How can a binder grip a surface where oily side chains lie among charged groups and exposed backbone? Covering the oily parts releases water, but each polar group buried along the way needs a new partner. That is the problem posed by this site on a DUF4440 domain-containing protein from Limimaricola.

Target sequence: MILPFPNLRPFPGSARKSIPPQEALLWKIERTLWGGRLSEARASTAADAVFILPDQSCPLRGVDIWTGWLQASDWSSVSLLDRLFTRSGGTILLAYRVSANQADSAIFEALCMSSFHLREGDWLRVSHQQTLLA

Starting nanobody (VHH): EVQLVESGGGLVQTGDSLRLSCAASGSTGTPLYWAWFRQAPGKQRELVARVNMYGSTNYADFAKVRFTISRDTAKQTVYLQMSSLRPEDTAVYYCAVTLFMRNYWGQGTQVTVSS

Backbone model:
């Protein structure tokens, strides 16, 4: 279980908003899909998770999700943009637009969604979906 | 494991044409993008052209008129047709593909354009 936000931030007269620690943690976790750290991405993903990827004709599960990732080059930069965080019952949804770049030119752009469920004290990704942008 | 093999580079004269090829092997899926990059000595690697799985293409400004990217999905191969070559086109040309959320690179092929 992600703990409740440990501080009730006072907003004296003029305050800036910050992302709650629970949300910030999940965005860090989501970035591991894009940062070339396969072991971290796998550790935060449930063994029975389902991925739907634009270059695959079937939904992926288990080890099929991770096929080929060990040989990939790292992106020169990755931006997770237009972020949306929402909670629906015991599931947290992250939606975003990814722009993954090489040599200062965007090479991969997609709308993405991941869902997370709390399992035995850890938030685990249970689904991920990408829609390729033209 | 995805492997990319570029071919077709070489030494040519100003004004010549050259066709680069890049074959992907070890892949069980269709790449989301195929791309060509180039890197001249002392310069940063830069995008030349890309094509996505739907056939949509994008070109760098210097390439829009003189270069054409194309693909043969049955052969898992991407091509770069280069025309009206100039000495400033001299570079190592790299093939890249995006598959399973990752980008893969070939080892590069040298193109040298003499005046």
């Amino acid at each position: 279980m992600i703990l409740p936000f440990p501080n009730l931030r006072p907003f004296p007269g003029s305050a800036r908003k910050s992302i709650p620690p629970q949300e910030a943690l999940l965005w860090k976790i989501e970035r591991t899909l894009w940062g070339g750290r396969l072991s971290e991405a796998r550790a935060s993903t449930a063994a029975d998770a389902v991925f739907i990827l634009p270059d695959q004709s079937c939904p992926l599960r288990g080890v099929d999700i991770w096929t080929g990732w060990l040989q990939a080059s790292d992106w020169s930069s990755v931006s997770l943009l237009d972020r949306l965080f929402t909670r629906s019952g015991g599931t947290i949804l992250l939606a975003y637009r990814v722009s993954a770049n090489q040599a200062d030119s965007a090479i991969f752009e997609a709308l993405c969604m991941s869902s997370f469920h709390l399992r035995e004290g850890d938030w685990l990704r249970v689904s991920h979906q990408q829609t390729l942008l033209a | 494991e995805v492997q990319l093999v570029e071919s077709g580079g070489g030494l040519v004269q100003t004004g010549d044409s050259l066709r680069l090829s890049c074959a992907a092997s070890g892949s069980t899926g269709t790449p989301l993008y195929w791309a060509w990059f180039r890197q001249a000595p002392g310069k940063q690697r830069e995008l030349v052209a890309r094509v996505n799985m739907y056939g949509s293409t994008n070109y760098a400004d210097f390439a829009k008129v003189r270069f054409t990217i194309s693909r043969d999905t049955a052969k898992q191969t991407v091509y770069l047709q280069m025309s009206s070559l100039r000495p400033e086109d001299t570079a190592v040309y790299y093939c890249a593909v995006t598959l399973f959320m990752r980008n893969y690179w070939g080892q590069g092929t040298q193109v040298t354009v003499s005046s």

The structures here are models, so read every effect on binding as a prediction, not a measurement. Numbering runs sequentially along each chain, without an antibody scheme. Each trial mutates the template, the best binder so far.

## Trial 1: Y104→W

The binder's Y104, in CDR3, only grazes target G68. If we make Y104→W, do we lose predicted affinity?

Result: No, it is about the same, and the template stays. Tryptophan merely brushes target L70, so the larger ring probably finds little to bury.

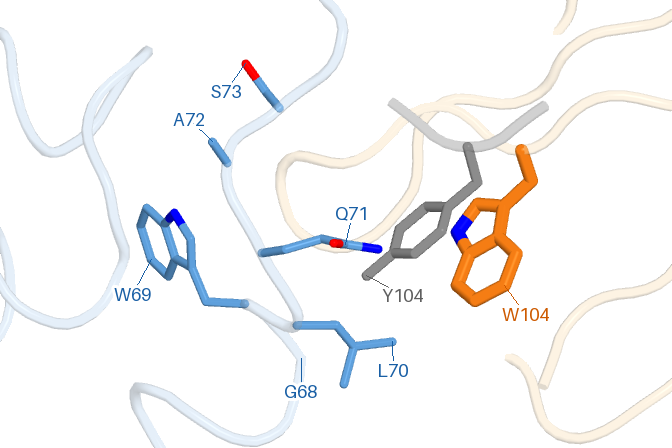
Y104→W near target G68 and L70, with the old side chain gray, the new one orange and target residues blue. Each close-up shows one of several predicted models, with close polar atoms joined by dashes; a bond that most other predictions lack is treated as absent in the text.

## Trial 2: M101→W

M101, in CDR3, rests against target W34, W69 and Q130. What does M101→W do to modelled binding?

Result: It strengthens it greatly, and this variant becomes the template. Tryptophan packs among target L33, W34, F51, L53, W66, W69 and F108. It hydrogen-bonds to the backbone of target L33, while its own backbone bonds to target W75. The broad indole seems to fill a hydrophobic pocket that methionine only partly occupies.

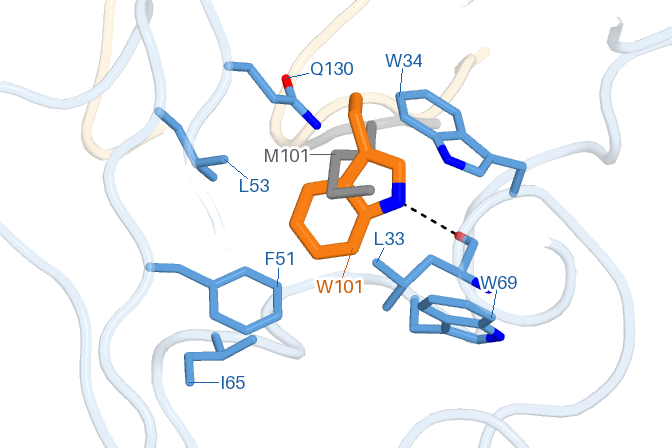
M101→W among target L33, W34, F51, L53 and W69.

## Trial 3: Y33→S + R102→G

Y33, in CDR1, contacts target I107, F108 and L132 and hydrogen-bonds to the I107 backbone. R102, in CDR3, lies against target W69 and A72. Suppose Y33→S + R102→G were present: would we expect a poorer binder?

Result: Yes, a much poorer one, and the template stays. No reliable bound arrangement emerges. Lost packing or a floppier CDR3 could be responsible, but the two mutations cannot be separated.

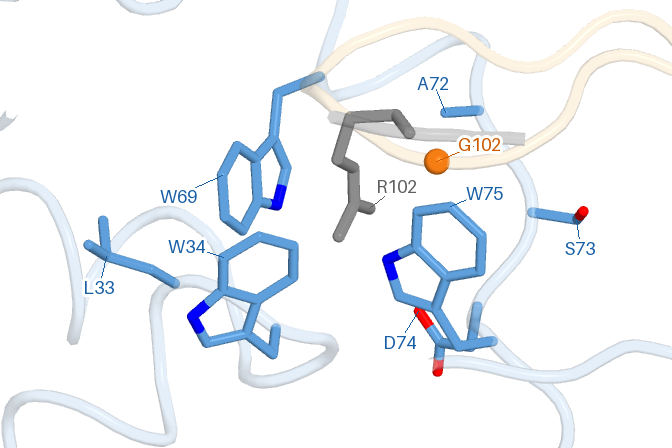
R102→G near target W69 and A72.

## Trial 4: L99→Y

L99, in CDR3, leans on target D55. What would you expect L99→Y to do to binding strength?

Result: Probably weaken it sharply, so leucine stays. The model cannot place this binder with confidence, leaving no contacts to explain the loss. Leucine may help shape CDR3 in a way tyrosine cannot.

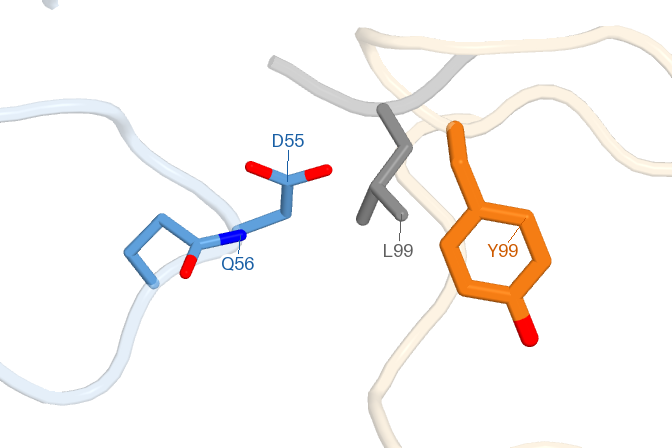
L99→Y beside target D55 and Q56.

## Trial 5: L32→F + L99→N

L32, in CDR1, touches target P54, D55, F108 and L132, while L99 meets target D55. How does L32→F + L99→N fare against the template?

Result: It is predicted to fare far worse and is dropped. Phenylalanine keeps the same partners, but asparagine makes no lasting contact and the binder shifts position. The previous trial makes position 99 a suspect, though either mutation could contribute.

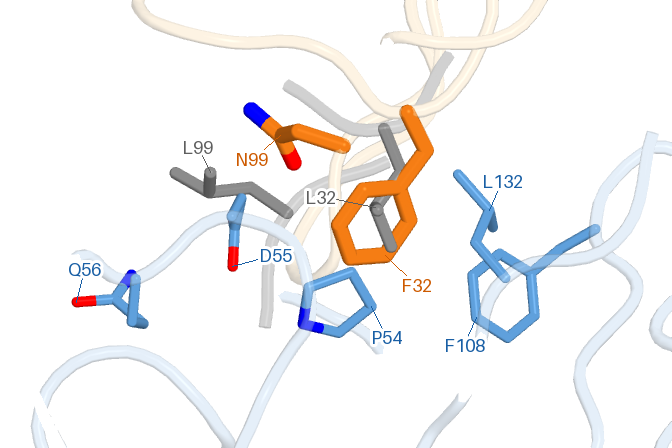
L32→F + L99→N near target P54, D55, F108 and L132.

## Trial 6: W101→F

W101 sits in the pocket around target W34 and W69, hydrogen-bonded to the backbone of target L33. Does W101→F gain or lose computed affinity?

Result: It loses affinity in the model, so tryptophan stays. Phenylalanine keeps much of the packing and reaches target Q130, but gives up W66, F108 and the L33 bond. The pocket apparently rewards the indole's size, its NH donor, or both.

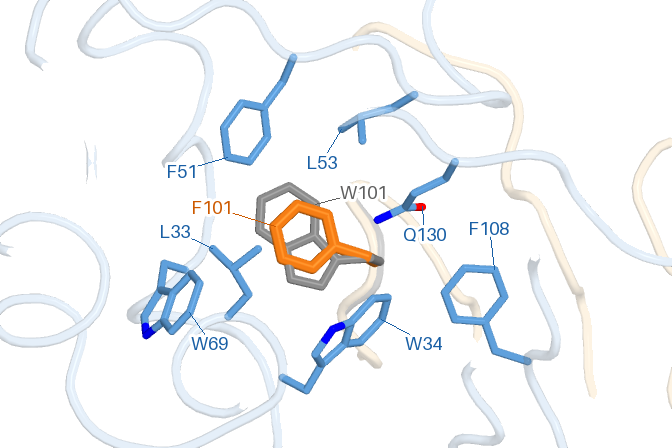
W101→F among target L33, W34, F51, W69 and F108.

## Trial 7: Y54→N

Y54, in CDR2, lies on target L132. If we make Y54→N, does predicted affinity fall?

Result: No, it roughly holds, and the template is unchanged. Asparagine has no steady partner, and the binder's M53 also leaves target L132. This packing seems to contribute little in this template.

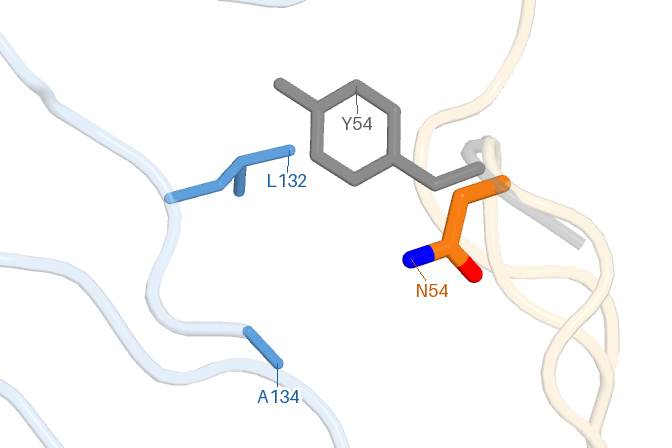
Y54→N near target L132 and A134.

## Trial 8: S56→D

S56, in CDR2, has no lasting contact with the target. What does S56→D do to modelled binding?

Result: It weakens it greatly, so serine stays. Aspartate touches target A134, and the binder's Y33 gains backbone partners, but W101 loses its packing and hydrogen bond with target L33. The added charge may be unwelcome near the target's chain end, disturbing the fit farther away.

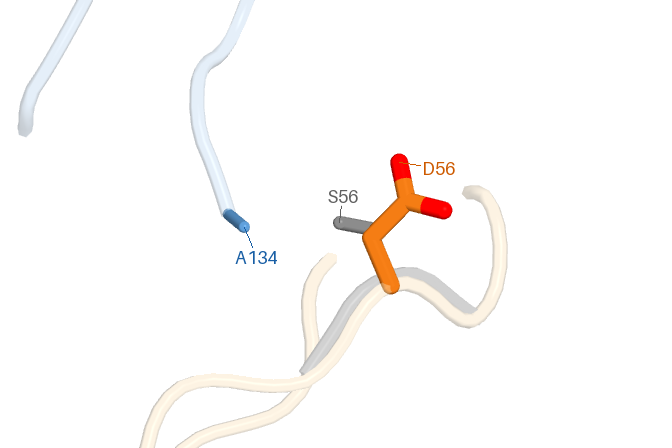
S56→D near target A134, with the old binder overlaid on the new pose.

## Trial 9: F100→G

F100, in CDR3, packs against target L53, Q56, L60 and T67, and its backbone hydrogen-bonds to target D55. With F100→G, would we expect a poorer binder?

Result: Yes, a far poorer one, and the template stays. Glycine only skims target D55, and the binder's W101 loses its bond to target L33. Both the missing ring and a looser backbone could matter.

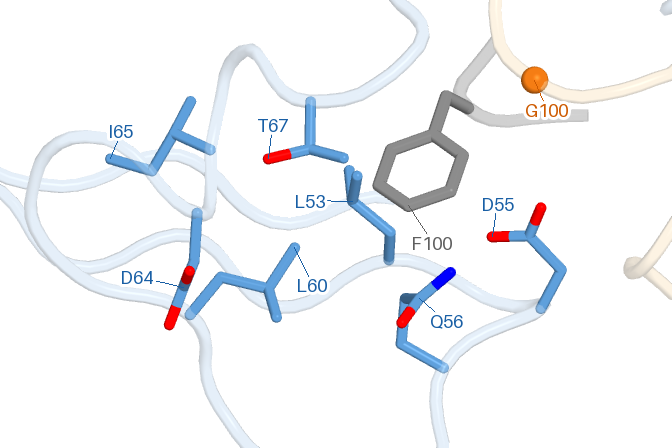
F100→G near target L53, D55, Q56, L60 and T67.

## Trial 10: L99→K + F100→L

L99 touches target D55, and F100 covers the patch around target L53 and L60. What would you expect L99→K + F100→L to do to binding?

Result: Probably weaken it severely, so neither is kept. No trustworthy complex emerges. Lysine might seem a natural partner for aspartate, but proximity does not guarantee a salt bridge, and leucine may underfill the ring's space. Neither effect is isolated.

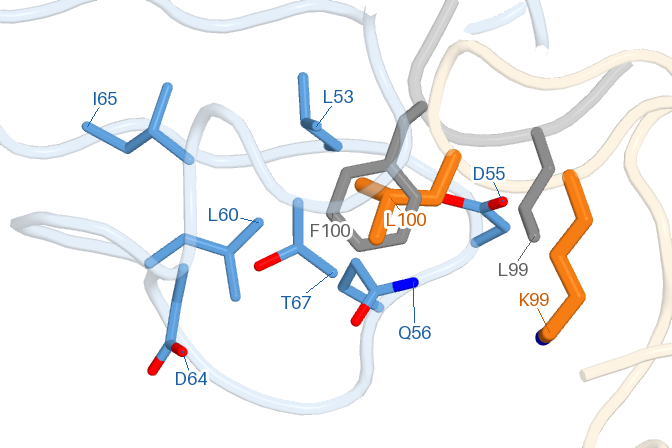
L99→K + F100→L near target L53, D55, Q56 and L60.

## Trial 11: Y33→N + M53→L

Y33 spans target I107, F108 and L132, and the binder's M53, in CDR2, touches target P54 and L132. How does Y33→N + M53→L compare with the template?

Result: It is predicted to fare better and becomes the template. Asparagine retains the packing and backbone hydrogen bond at target I107, while leucine keeps L132. The binder's N103 gains hydrogen bonds to target S73. Smaller side chains may let the loops settle better, though neither mutation alone can take the credit.

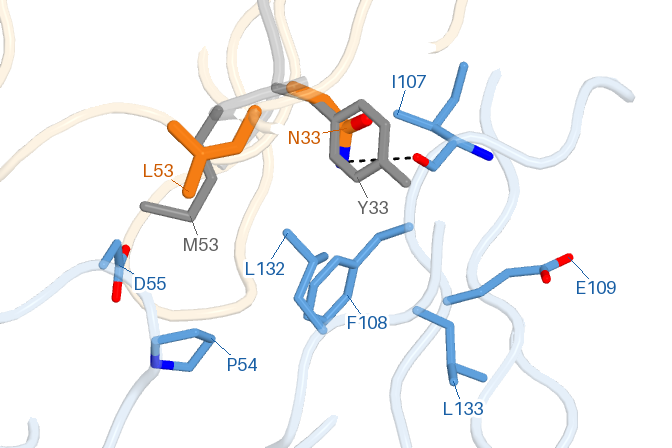
Y33→N + M53→L near target P54, I107, F108 and L132.

## Trial 12: N33→F

N33 touches target I107 and hydrogen-bonds to its backbone. Does N33→F gain or lose computed affinity?

Result: It loses affinity in the model, so asparagine stays. Phenylalanine reaches target F108 but cannot make the I107 bond, which tyrosine and asparagine both form. A polar group seems more useful here than extra oily surface.

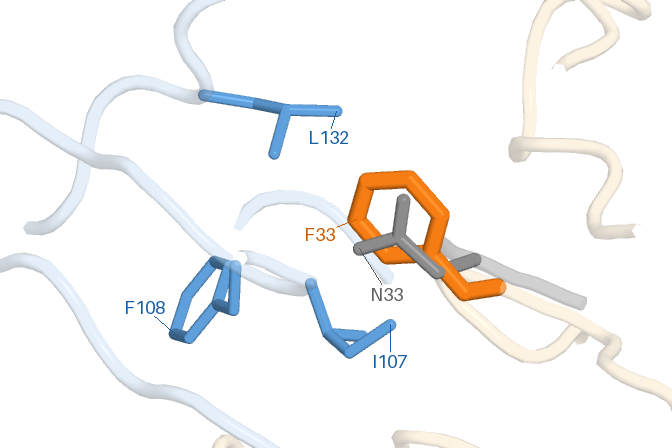
N33→F beside target I107, F108 and L132.

## Trial 13: F100→A

F100 still covers target L53, Q56, L60 and T67. If we make F100→A, do we lose predicted affinity?

Result: Yes, it falls steeply, and the template stays. Alanine preserves the backbone bond to target D55 but none of the ring's packing. Since glycine also fares badly, the missing side chain is the likelier cause, more than flexibility alone.

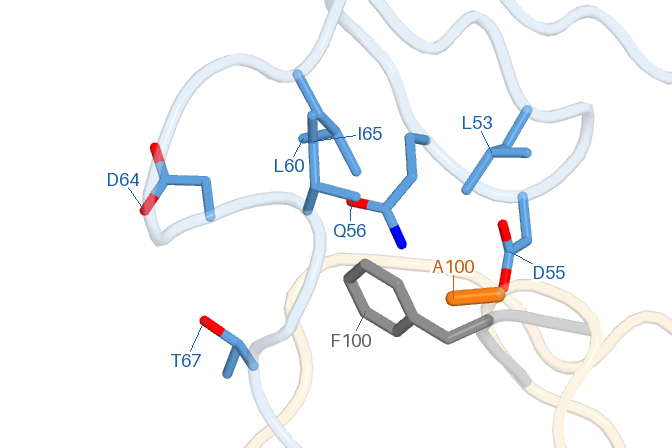
F100→A near target L53, D55, Q56, L60 and T67.

## Trial 14: L32→S

L32 lies against target P54, D55, F108 and L132. What does L32→S do to modelled binding?

Result: It strengthens it, and this variant becomes the template. Serine keeps only target F108 and L132. However, the binder's R50 gains a salt bridge to target E109, and its N52 packs on target L132 and bonds to the L133 backbone. Less bulk plausibly lets CDR2 draw closer.

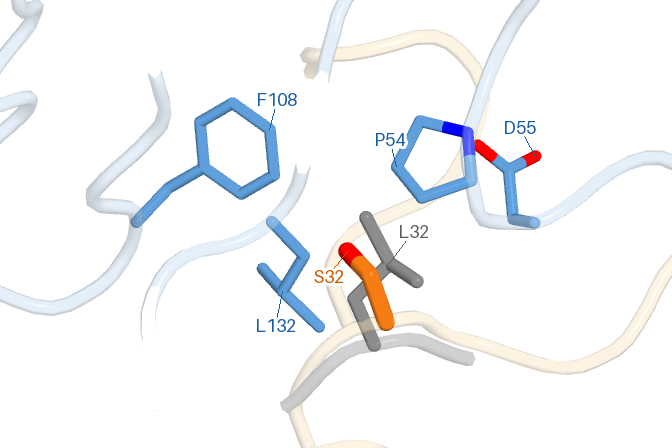
L32→S near target P54, D55, F108 and L132.

## Trial 15: L53→F + T98→I

The binder's L53 now only grazes target P54 and L132, while T98, in CDR3, contacts target W75 and F108. Suppose L53→F + T98→I were present: would we expect a poorer binder?

Result: Yes, a much poorer one, so neither is kept. Phenylalanine finds no stable contact, isoleucine trades target W75 for I107, and the binder's R50 loses its salt bridge. Added bulk at either position may disturb the fit.

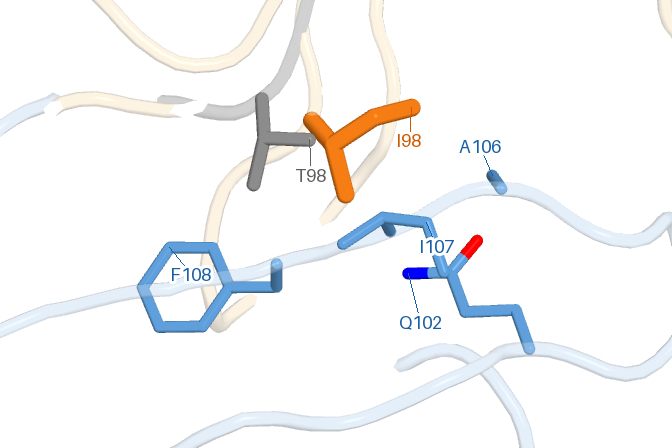
T98→I near target I107 and F108, with the old binder overlaid on the new pose.

## What this target wants

The best design, from trial 14, carries L32→S + Y33→N + M53→L + M101→W. It is predicted to bind far better than the start, with a confidently modelled interface.

Final sequence: EVQLVESGGGLVQTGDSLRLSCAASGSTGTPSNWAWFRQAPGKQRELVARVNLYGSTNYADFAKVRFTISRDTAKQTVYLQMSSLRPEDTAVYYCAVTLFWRNYWGQGTQVTVSS

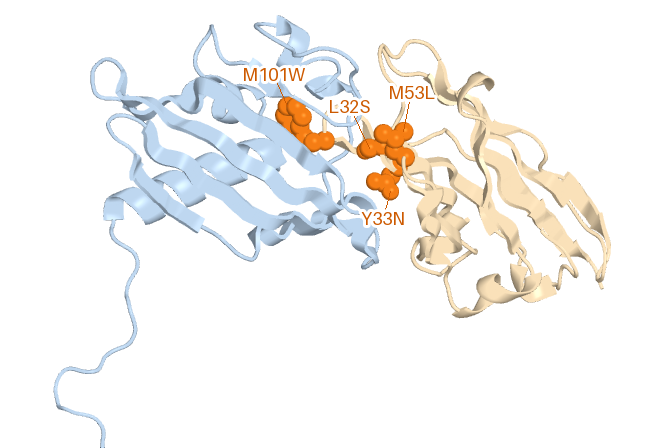
The final complex, with the target pale blue, the binder pale orange and side chains that differ from the start as orange spheres.

Above all, the predictions favor a pair of aromatic anchors in CDR3: tryptophan at 101, filling the pocket around target W34 and W69 and bonding to the L33 backbone, and phenylalanine at 100, covering target L53 and L60. They also favor keeping leucine at 99, since every variant replacing it fares much worse.

In CDR1 they favor modest polar side chains, serine at 32 and asparagine at 33, alongside CDR2 contacts from R50 to target E109 and from N52 to the L133 backbone. Binder positions 54 and 104 tolerate the swaps tried. The models argue against shrinking either anchor, placing phenylalanine at 33 or aspartate at 56, and enlarging 53 and 98 together.